Fitting a helical minibinder to a Kunitz domain protein

This site on a BPTI/Kunitz inhibitor domain-containing protein from Rhabditomorpha mixes exposed prolines, leucines and aromatic rings with charged side chains and open backbone groups. A binder has to cover the greasy parts while leaving each polar group a partner or access to water. The structures and binding outcomes here are all predictions, with no measured affinities behind them.

Target sequence: MDGPAFTCPLPEGSGSQMIYRNKSQITFCKTESNDVCPIDYECIQALSPPYDENTPDGVCCPTRETSCAMPIADHKNDGGRLRRWGFNGHRCVAFSWNPERPSTANNFKTKLHCEYSCINDLGFL

Starting binder, 84 residues: QKKGSFKEMRNFFRDFFKKHGLDKQFLKVFPNADDDDDEYDGAEVDLDFAQFMFQRMRKLISSKKVKKEFRRKFRKFLRKIKSQ

Here is the predicted structure of the unmutated complex.
């Protein structure tokens, strides 16, 4: 199985939803120039991008700090069946997620991923 | 989706960064790497967490040449993990 071509490094469903779009079109970016992503977004290199260095190699995804500040899309009363983790401003907490519903970037498969994203580097304690 | 362990991923980053003289940068992300009782060592790591960590480690590399080699080696590492 190959890695995803272009997605944000988030659980399946959430990763594709979080890609920045301008008028419904994905804004592809070059990680070496980092000049087209809007504020609160950063260019995330695809794991298996095109080999042509003149072709964009990434998509704009929410920054780590922005992802940790987004609301937790808790679907406990809306068909949530997958256990996920999100940062609530103080600690990483589990919630029930439905990948068929709108999501946010504050959505990690494991507590470890949430803590490495939101606690270890942000200084939120 | 195939998975590896946190220890396997950390060792990949350690080995690459050590080879390129980036030991201090590695320790910024993994300050407890020399601690035998790291609570995360057995934790499963999926593709999206591995990609997240790759992007974070990549930012610590200033050389464009080393960044290109890093991505190539990381893709190889992921293929190895997927085949397990």

The binder's third helix runs across the site, setting Phe49, Phe52 and Met53 against the target helix that carries Leu112, His113 and Tyr116. Its fourth helix lies by the target's Gln45 to Pro49 stretch. Each design is built from and compared with the incumbent, the best so far.

The first design makes Arg75Leu in the fourth helix, where the arginine only grazes target Leu47 and Ser48. The calculation is indifferent, and the starting binder stays. Leucine rests against target Leu47, but that added nonpolar contact brings no evident gain.

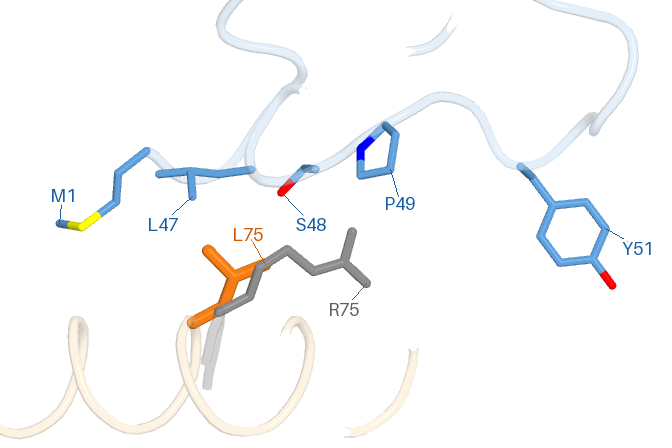
Arg75Leu, with the old side chain gray, the new one orange, and target residues including Leu47, Ser48 and Pro49 blue. Here and below, any dashes link polar atoms that lie close in one sampled model; the description keeps to bonds found in a majority of the models.

Next, Arg75Gln is paired with Leu47Phe, which replaces a third-helix leucine touching target Pro4. The pair is computed to be neutral and is dropped. Glutamine hydrogen-bonds to target Ser48 and the backbone of target Leu47, while the phenylalanine finds no lasting partner. A gain and a loss may cancel, or neither may matter much.

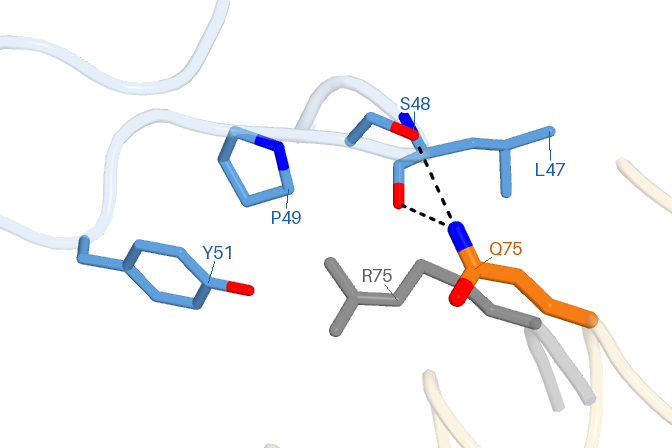
Arg75Gln beside target Leu47, Ser48, Pro49 and Tyr51.

Lys59Tyr and Phe74Leu alter a third-helix salt bridge to target Glu42 and a fourth-helix contact with target Leu47. The calculation sees little difference, so the incumbent stands. Both interactions disappear and the tyrosine merely brushes target Phe124, but binder Gln51 gains hydrogen bonds to the target backbone, which may compensate.

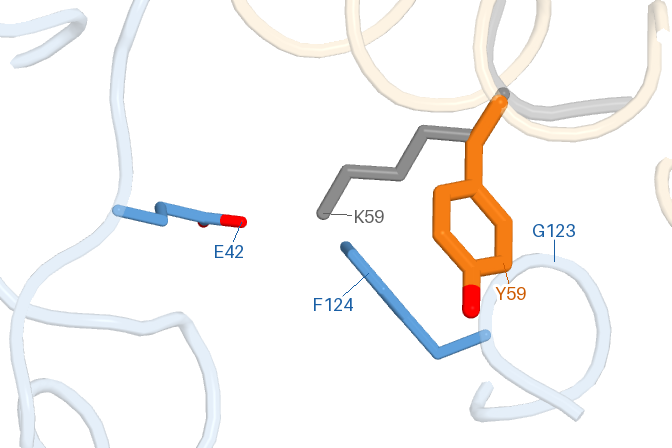
Lys59Tyr near target Glu42, Gly123 and Phe124.

At the binder's amino terminus, Gln1Ser replaces a hydrogen-bond partner of target Lys109, and Ser5Ala changes a first-helix residue with no stable target contact. This design is favored by the calculation and becomes the incumbent. Neither new residue holds onto the target, although binder Arg75 now bonds to the backbone of target Leu47. Alanine may stabilize the helix; the local contacts offer no explanation.

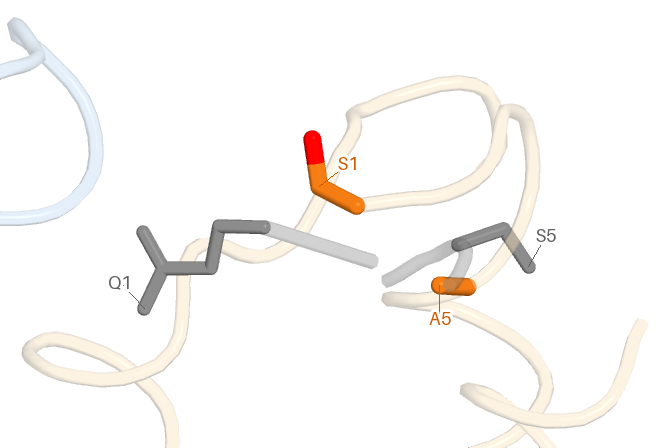
Gln1Ser and Ser5Ala, with the old binder laid onto the new pose and no target residue near enough to draw.

Phe49Tyr adds a hydroxyl to the ring lying against target Leu112, His113 and Tyr116, while Lys64Arg changes a fourth-helix neighbor of target Glu32. The combination is computed to be strongly unfavorable and is discarded. The binder can no longer be placed reliably. Burying an unpaired hydroxyl is a plausible cause, though the two substitutions are not separated.

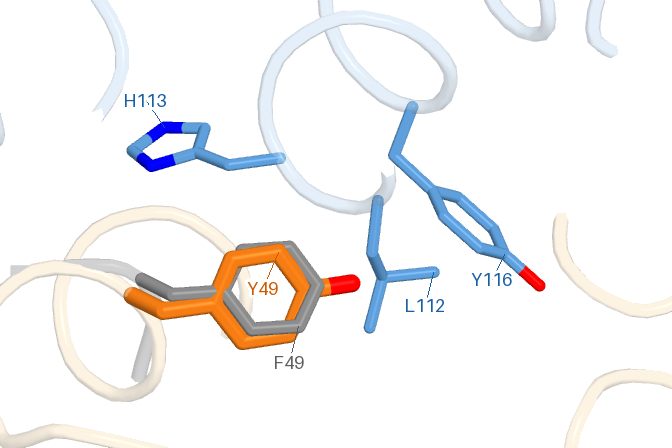
Phe49Tyr, laid onto the earlier pose, with target Leu112, His113 and Tyr116.

Phe49Tyr then comes with Gln51Leu, at a third-helix glutamine touching target Pro4 and Pro9. The calculation strongly disfavors this design too, and again yields no trustworthy placement. Suspicion falls on the shared tyrosine, although it is never tested alone.

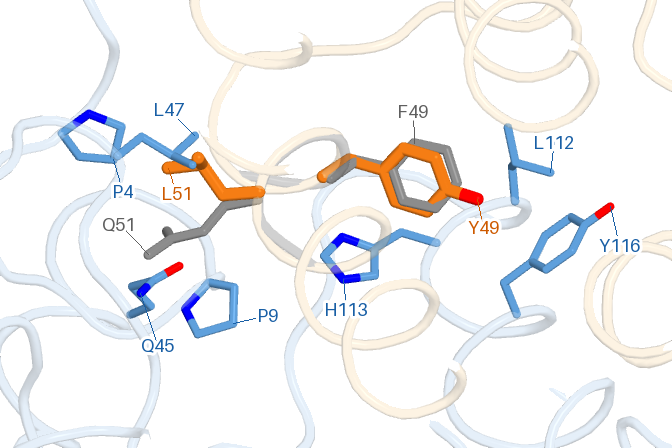
Phe49Tyr and Gln51Leu, laid onto the earlier pose, with target residues including Pro4, Pro9, His113 and Tyr116.

Met53Tyr replaces a methionine leaning on target Tyr116, and Leu78Lys a fourth-helix leucine just reaching target Leu47. The result is computed to be highly unfavorable, leaving the incumbent in place. With no dependable complex to inspect, we can only infer that a rigid ring crowds the target helix, that a charge disturbs the packing around binder position 78, or both.

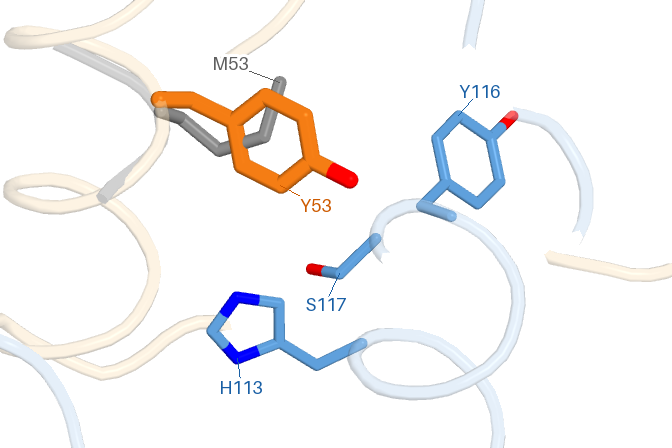
Met53Tyr beside target His113, Tyr116 and Ser117.

Phe52Ile changes a ring nestled among target Pro9, Arg64, His113, Tyr116 and Ser117, and Phe74Met changes the one against target Leu47. The calculation disfavors the pair, and both rings stay. Isoleucine retains only target Pro9, methionine skims target Gln45, and binder Phe6 and Phe30 lose target Tyr116. The shorter, branched residue at 52 probably underfills the hollow, though position 74 may contribute.

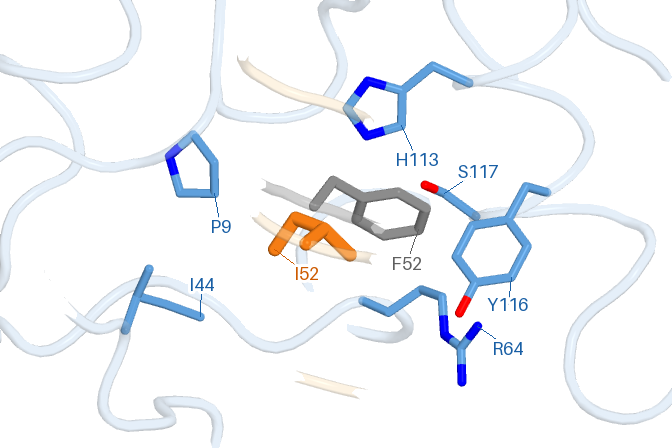
Phe52Ile among target Pro9, Ile44, Arg64, His113, Tyr116 and Ser117.

Asp48Tyr acts alone, early in the third helix, where the aspartate lies against target Pro9 and Leu10. It is strongly favored by the calculation and is carried forward. Tyrosine extends along the target loop, adding Thr7, Pro11 and Glu12, while the binder's second helix gains contacts with target Asp121 and Asn120. The benefit could come from broader coverage or from removing a carboxylate from a largely nonpolar loop near target Glu12.

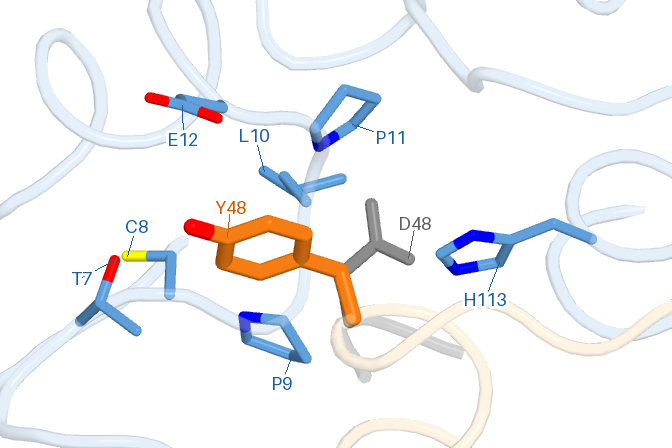
Asp48Tyr along the target loop from Thr7 to Glu12.

Arg71Gly changes a fourth-helix arginine that bonds to the backbone of target Ala46 and Leu47 and lies against target Leu47 and Tyr51. This is computed to be very unfavorable, so arginine stays. Glycine keeps none of those contacts, and the distant bond from binder Tyr40 to target Glu115 also goes. Besides leaving the target unpartnered here, glycine probably loosens the helix.

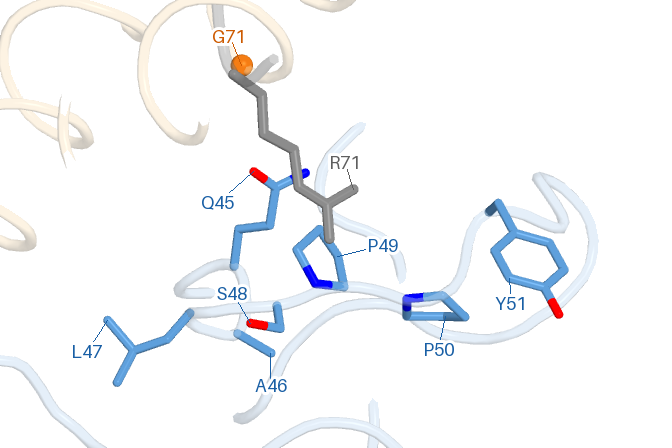
Arg71Gly beside the target stretch from Gln45 to Tyr51.

In the second helix, Lys28His replaces a lysine resting on target Asp121. The calculation has no real preference, and lysine is kept. Histidine instead meets target Phe124 and bonds to its backbone, apparently trading one peripheral contact for another of similar worth.

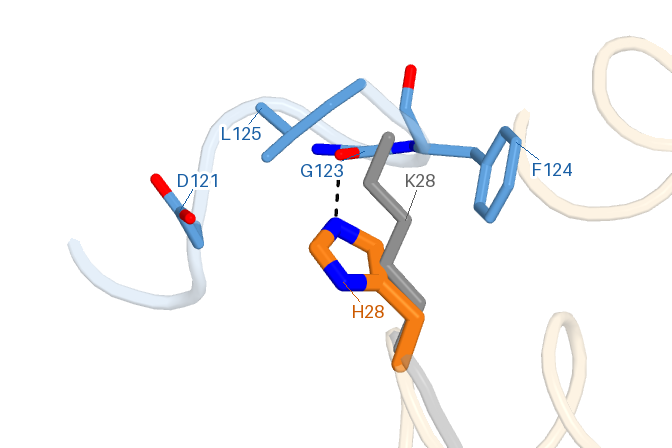
Lys28His near target Asp121, Gly123, Phe124 and Leu125.

Tyr48Gln replaces the ring spread over the target's Thr7 to Glu12 loop, while Gln55Asn shortens a third-helix amide touching target Ile44. Together they are computed to be favorable, and both enter the incumbent. Gln48 covers just target Pro9 and Leu10; Asn55 keeps target Ile44 and, along with binder Gln51, bonds to the backbone of target Gln45. The earlier gain at 48 may thus owe more to losing the charge than to adding a ring, unless Asn55 is offsetting a loss.

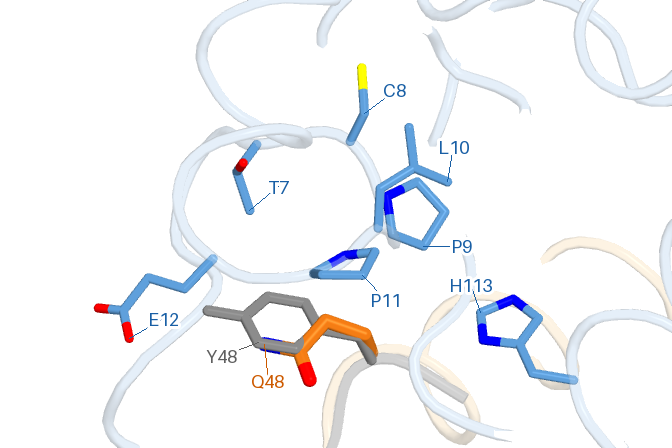
Tyr48Gln with target residues including Pro9, Leu10 and Glu12.

Phe54Leu, Arg71Thr and Arg79Tyr arrive together. In the third helix, Phe54 contacts target Gln45 and Leu47; in the fourth, Arg71 bonds to the backbone of target Ala46 and Ser48, and Arg79 grazes target Met1. The calculation favors the set, which is adopted. Leu54 and Tyr79 touch the target only lightly, but Thr71 hydrogen-bonds to target Gln45 and binder Arg75 takes over the backbone of target Ala46. That handover may explain why threonine is accommodated where glycine is not, though no single substitution can be credited.

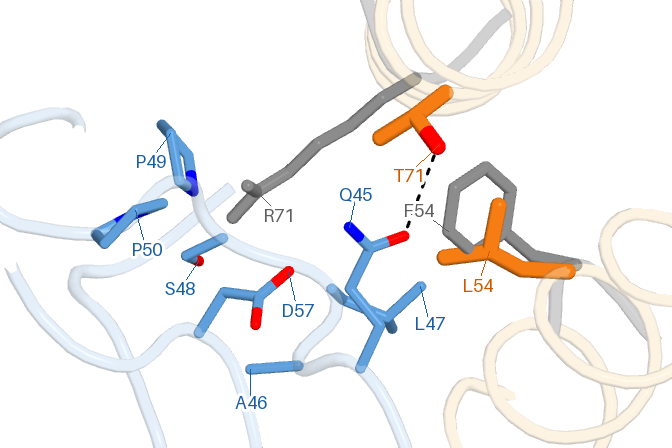
Arg71Thr and Phe54Leu by the target stretch from Gln45 to Pro50.

Lys82Asp reverses a charge near the binder's carboxyl terminus, where the lysine now has no persistent target contact. The computed outcome is essentially unchanged, and the substitution is left behind. Aspartate is equally unengaged, which probably explains the indifference.

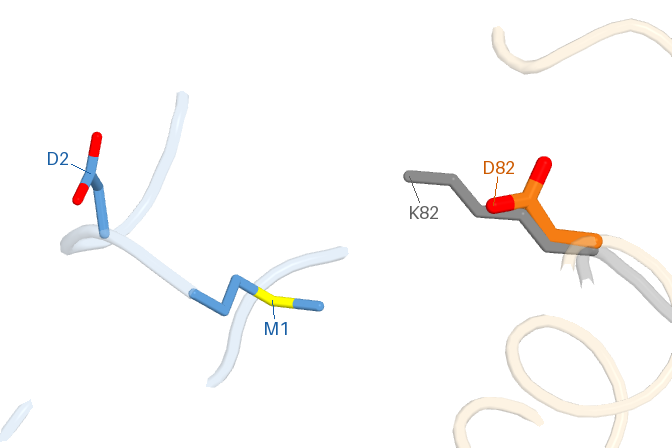
Lys82Asp with target Met1 and Asp2.

Phe49Ile puts a branched aliphatic group in place of the ring against target Leu112, His113 and Tyr116. It is disfavored by the calculation and is not kept. Isoleucine reaches the first two but loses target Tyr116, as does binder Met53. Taken with the tyrosine designs, this suggests a site that suits the reach of a ring without a polar tip.

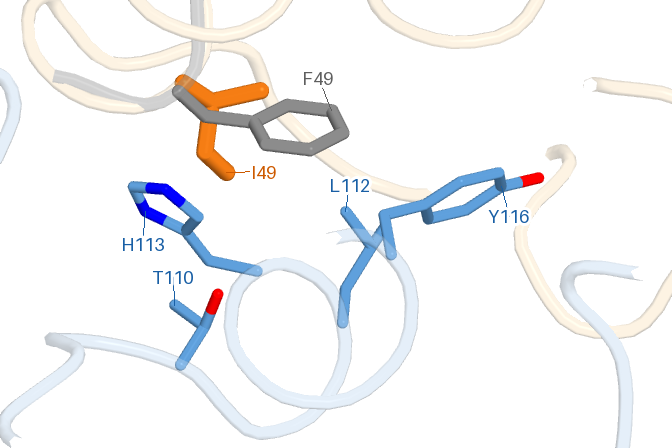
Phe49Ile against target Thr110, Leu112, His113 and Tyr116.

Leu47Ala trims a binder leucine that by now lies against the target's own Leu47. The change is computed to be neutral, and the incumbent remains. Alanine hardly reaches that residue, but binder Leu54 closes onto it, perhaps making up the difference.

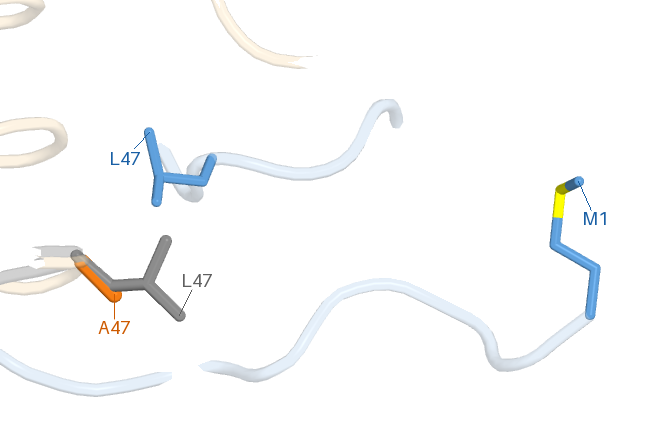
Binder Leu47Ala near target Met1 and Leu47.

Phe30Val alters a binder loop residue whose ring meets target Tyr116. The calculation disfavors it, so phenylalanine is retained. Valine makes only glancing contact with that tyrosine, and binder Val29 loses its contact too, suggesting that a large side chain is needed to cover it from this side.

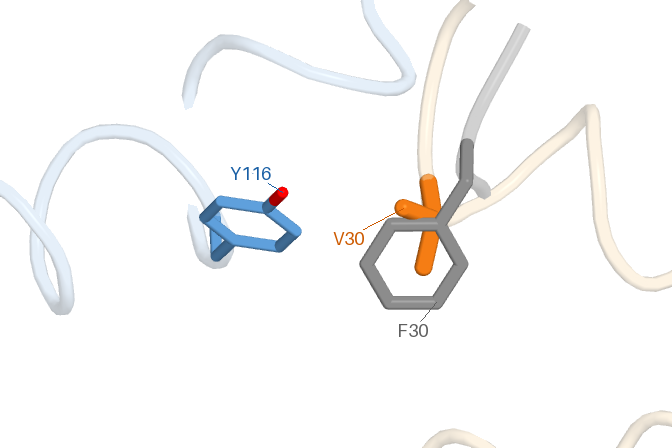
Phe30Val beside target Tyr116.

Phe30Arg changes the same ring, alongside Pro31Ile and Gln51Val. The loop proline skims target Asn120, while the glutamine bonds to the backbone of target Thr7 and Gln45 and touches target Pro9, Ile44 and Leu47. This design is computed to be strongly unfavorable and is set aside. Arg30 turns to target Asn120, Gly123 and Leu125, Ile31 makes only faint contacts, and Val51 keeps target Pro9 and Leu47 without the hydrogen bonds. Binder Val29 and Met53 also leave target Tyr116. Uncovering that ring and losing the backbone bonds are both plausible costs.

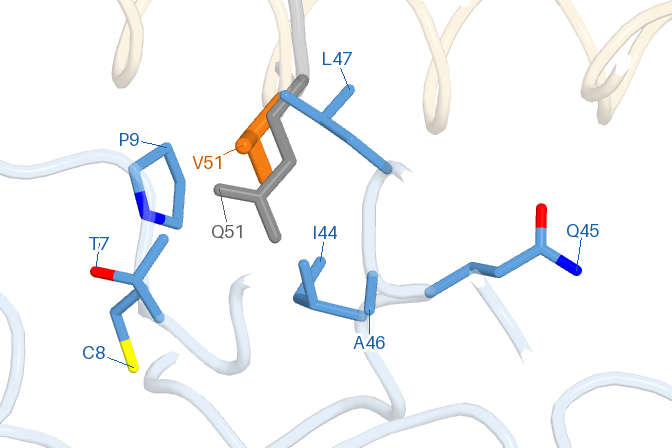
Gln51Val among target residues including Thr7, Pro9, Ile44, Gln45 and Leu47.

Lys28Arg replaces the lysine on target Asp121, and Tyr40Asp a loop tyrosine that touches target Leu112 and hydrogen-bonds to target Glu115. The pair is disfavored by the calculation. Arginine moves to target Phe124, while aspartate scarcely reaches target Leu112 and loses the bond. Since histidine at 28 makes a similar move without penalty, the likelier cause is the short, acidic residue at 40 near a target glutamate.

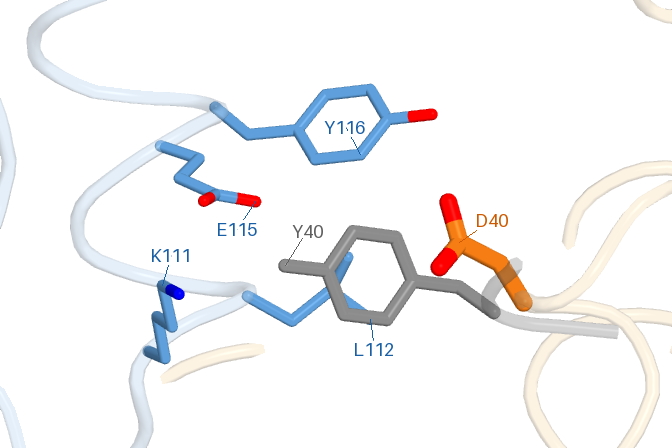
Tyr40Asp near target Lys111, Leu112, Glu115 and Tyr116.

The best design overall carries Gln1Ser, Ser5Ala, Asp48Gln, Phe54Leu, Gln55Asn, Arg71Thr and Arg79Tyr. The calculation strongly favors it over the start and models its interface with confidence.

Final sequence: SKKGAFKEMRNFFRDFFKKHGLDKQFLKVFPNADDDDDEYDGAEVDLQFAQFMLNRMRKLISSKKVKKEFTRKFRKFLYKIKSQ

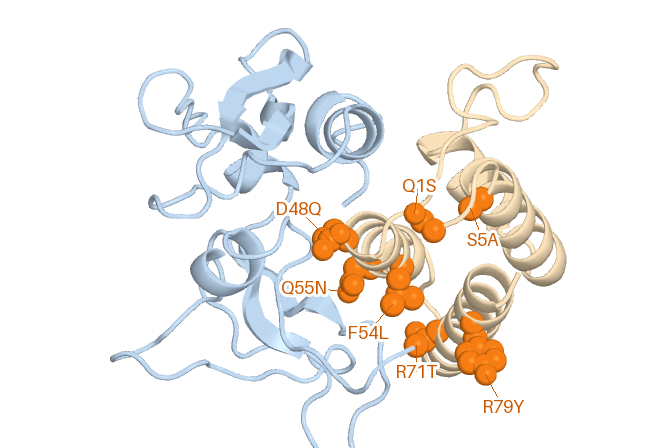
The final complex, with the target pale blue, the binder pale orange and side chains that differ from the start as orange spheres.

For this target, the predictions favor a nonpolar, largely aromatic cover over its Leu112, His113 and Tyr116. Binder Phe49 and Phe52 form the center, with Phe6, Val29, Phe30 and Met53 gathered around target Tyr116, and Tyr40 offering a hydrogen bond to target Glu115. Beside this patch they favor neutral polar residues: glutamine or tyrosine rather than aspartate at binder position 48, and amides at 51 and 55 that can reach the target backbone. The target's Gln45 to Ser48 stretch is served by hydrogen-bonding side chains from the fourth helix, either Arg71 or Thr71 together with Arg75. Binder positions 28, 47 and 82 appear more forgiving.

The predictions argue against small branched replacements for the binder's rings at 30 and 49, and against glycine at 71. On the less direct evidence of combined substitutions, they also discourage tyrosine at 49 or 53, isoleucine at 52, aliphatic residues at 51, arginine at 30, aspartate at 40 and lysine at 78.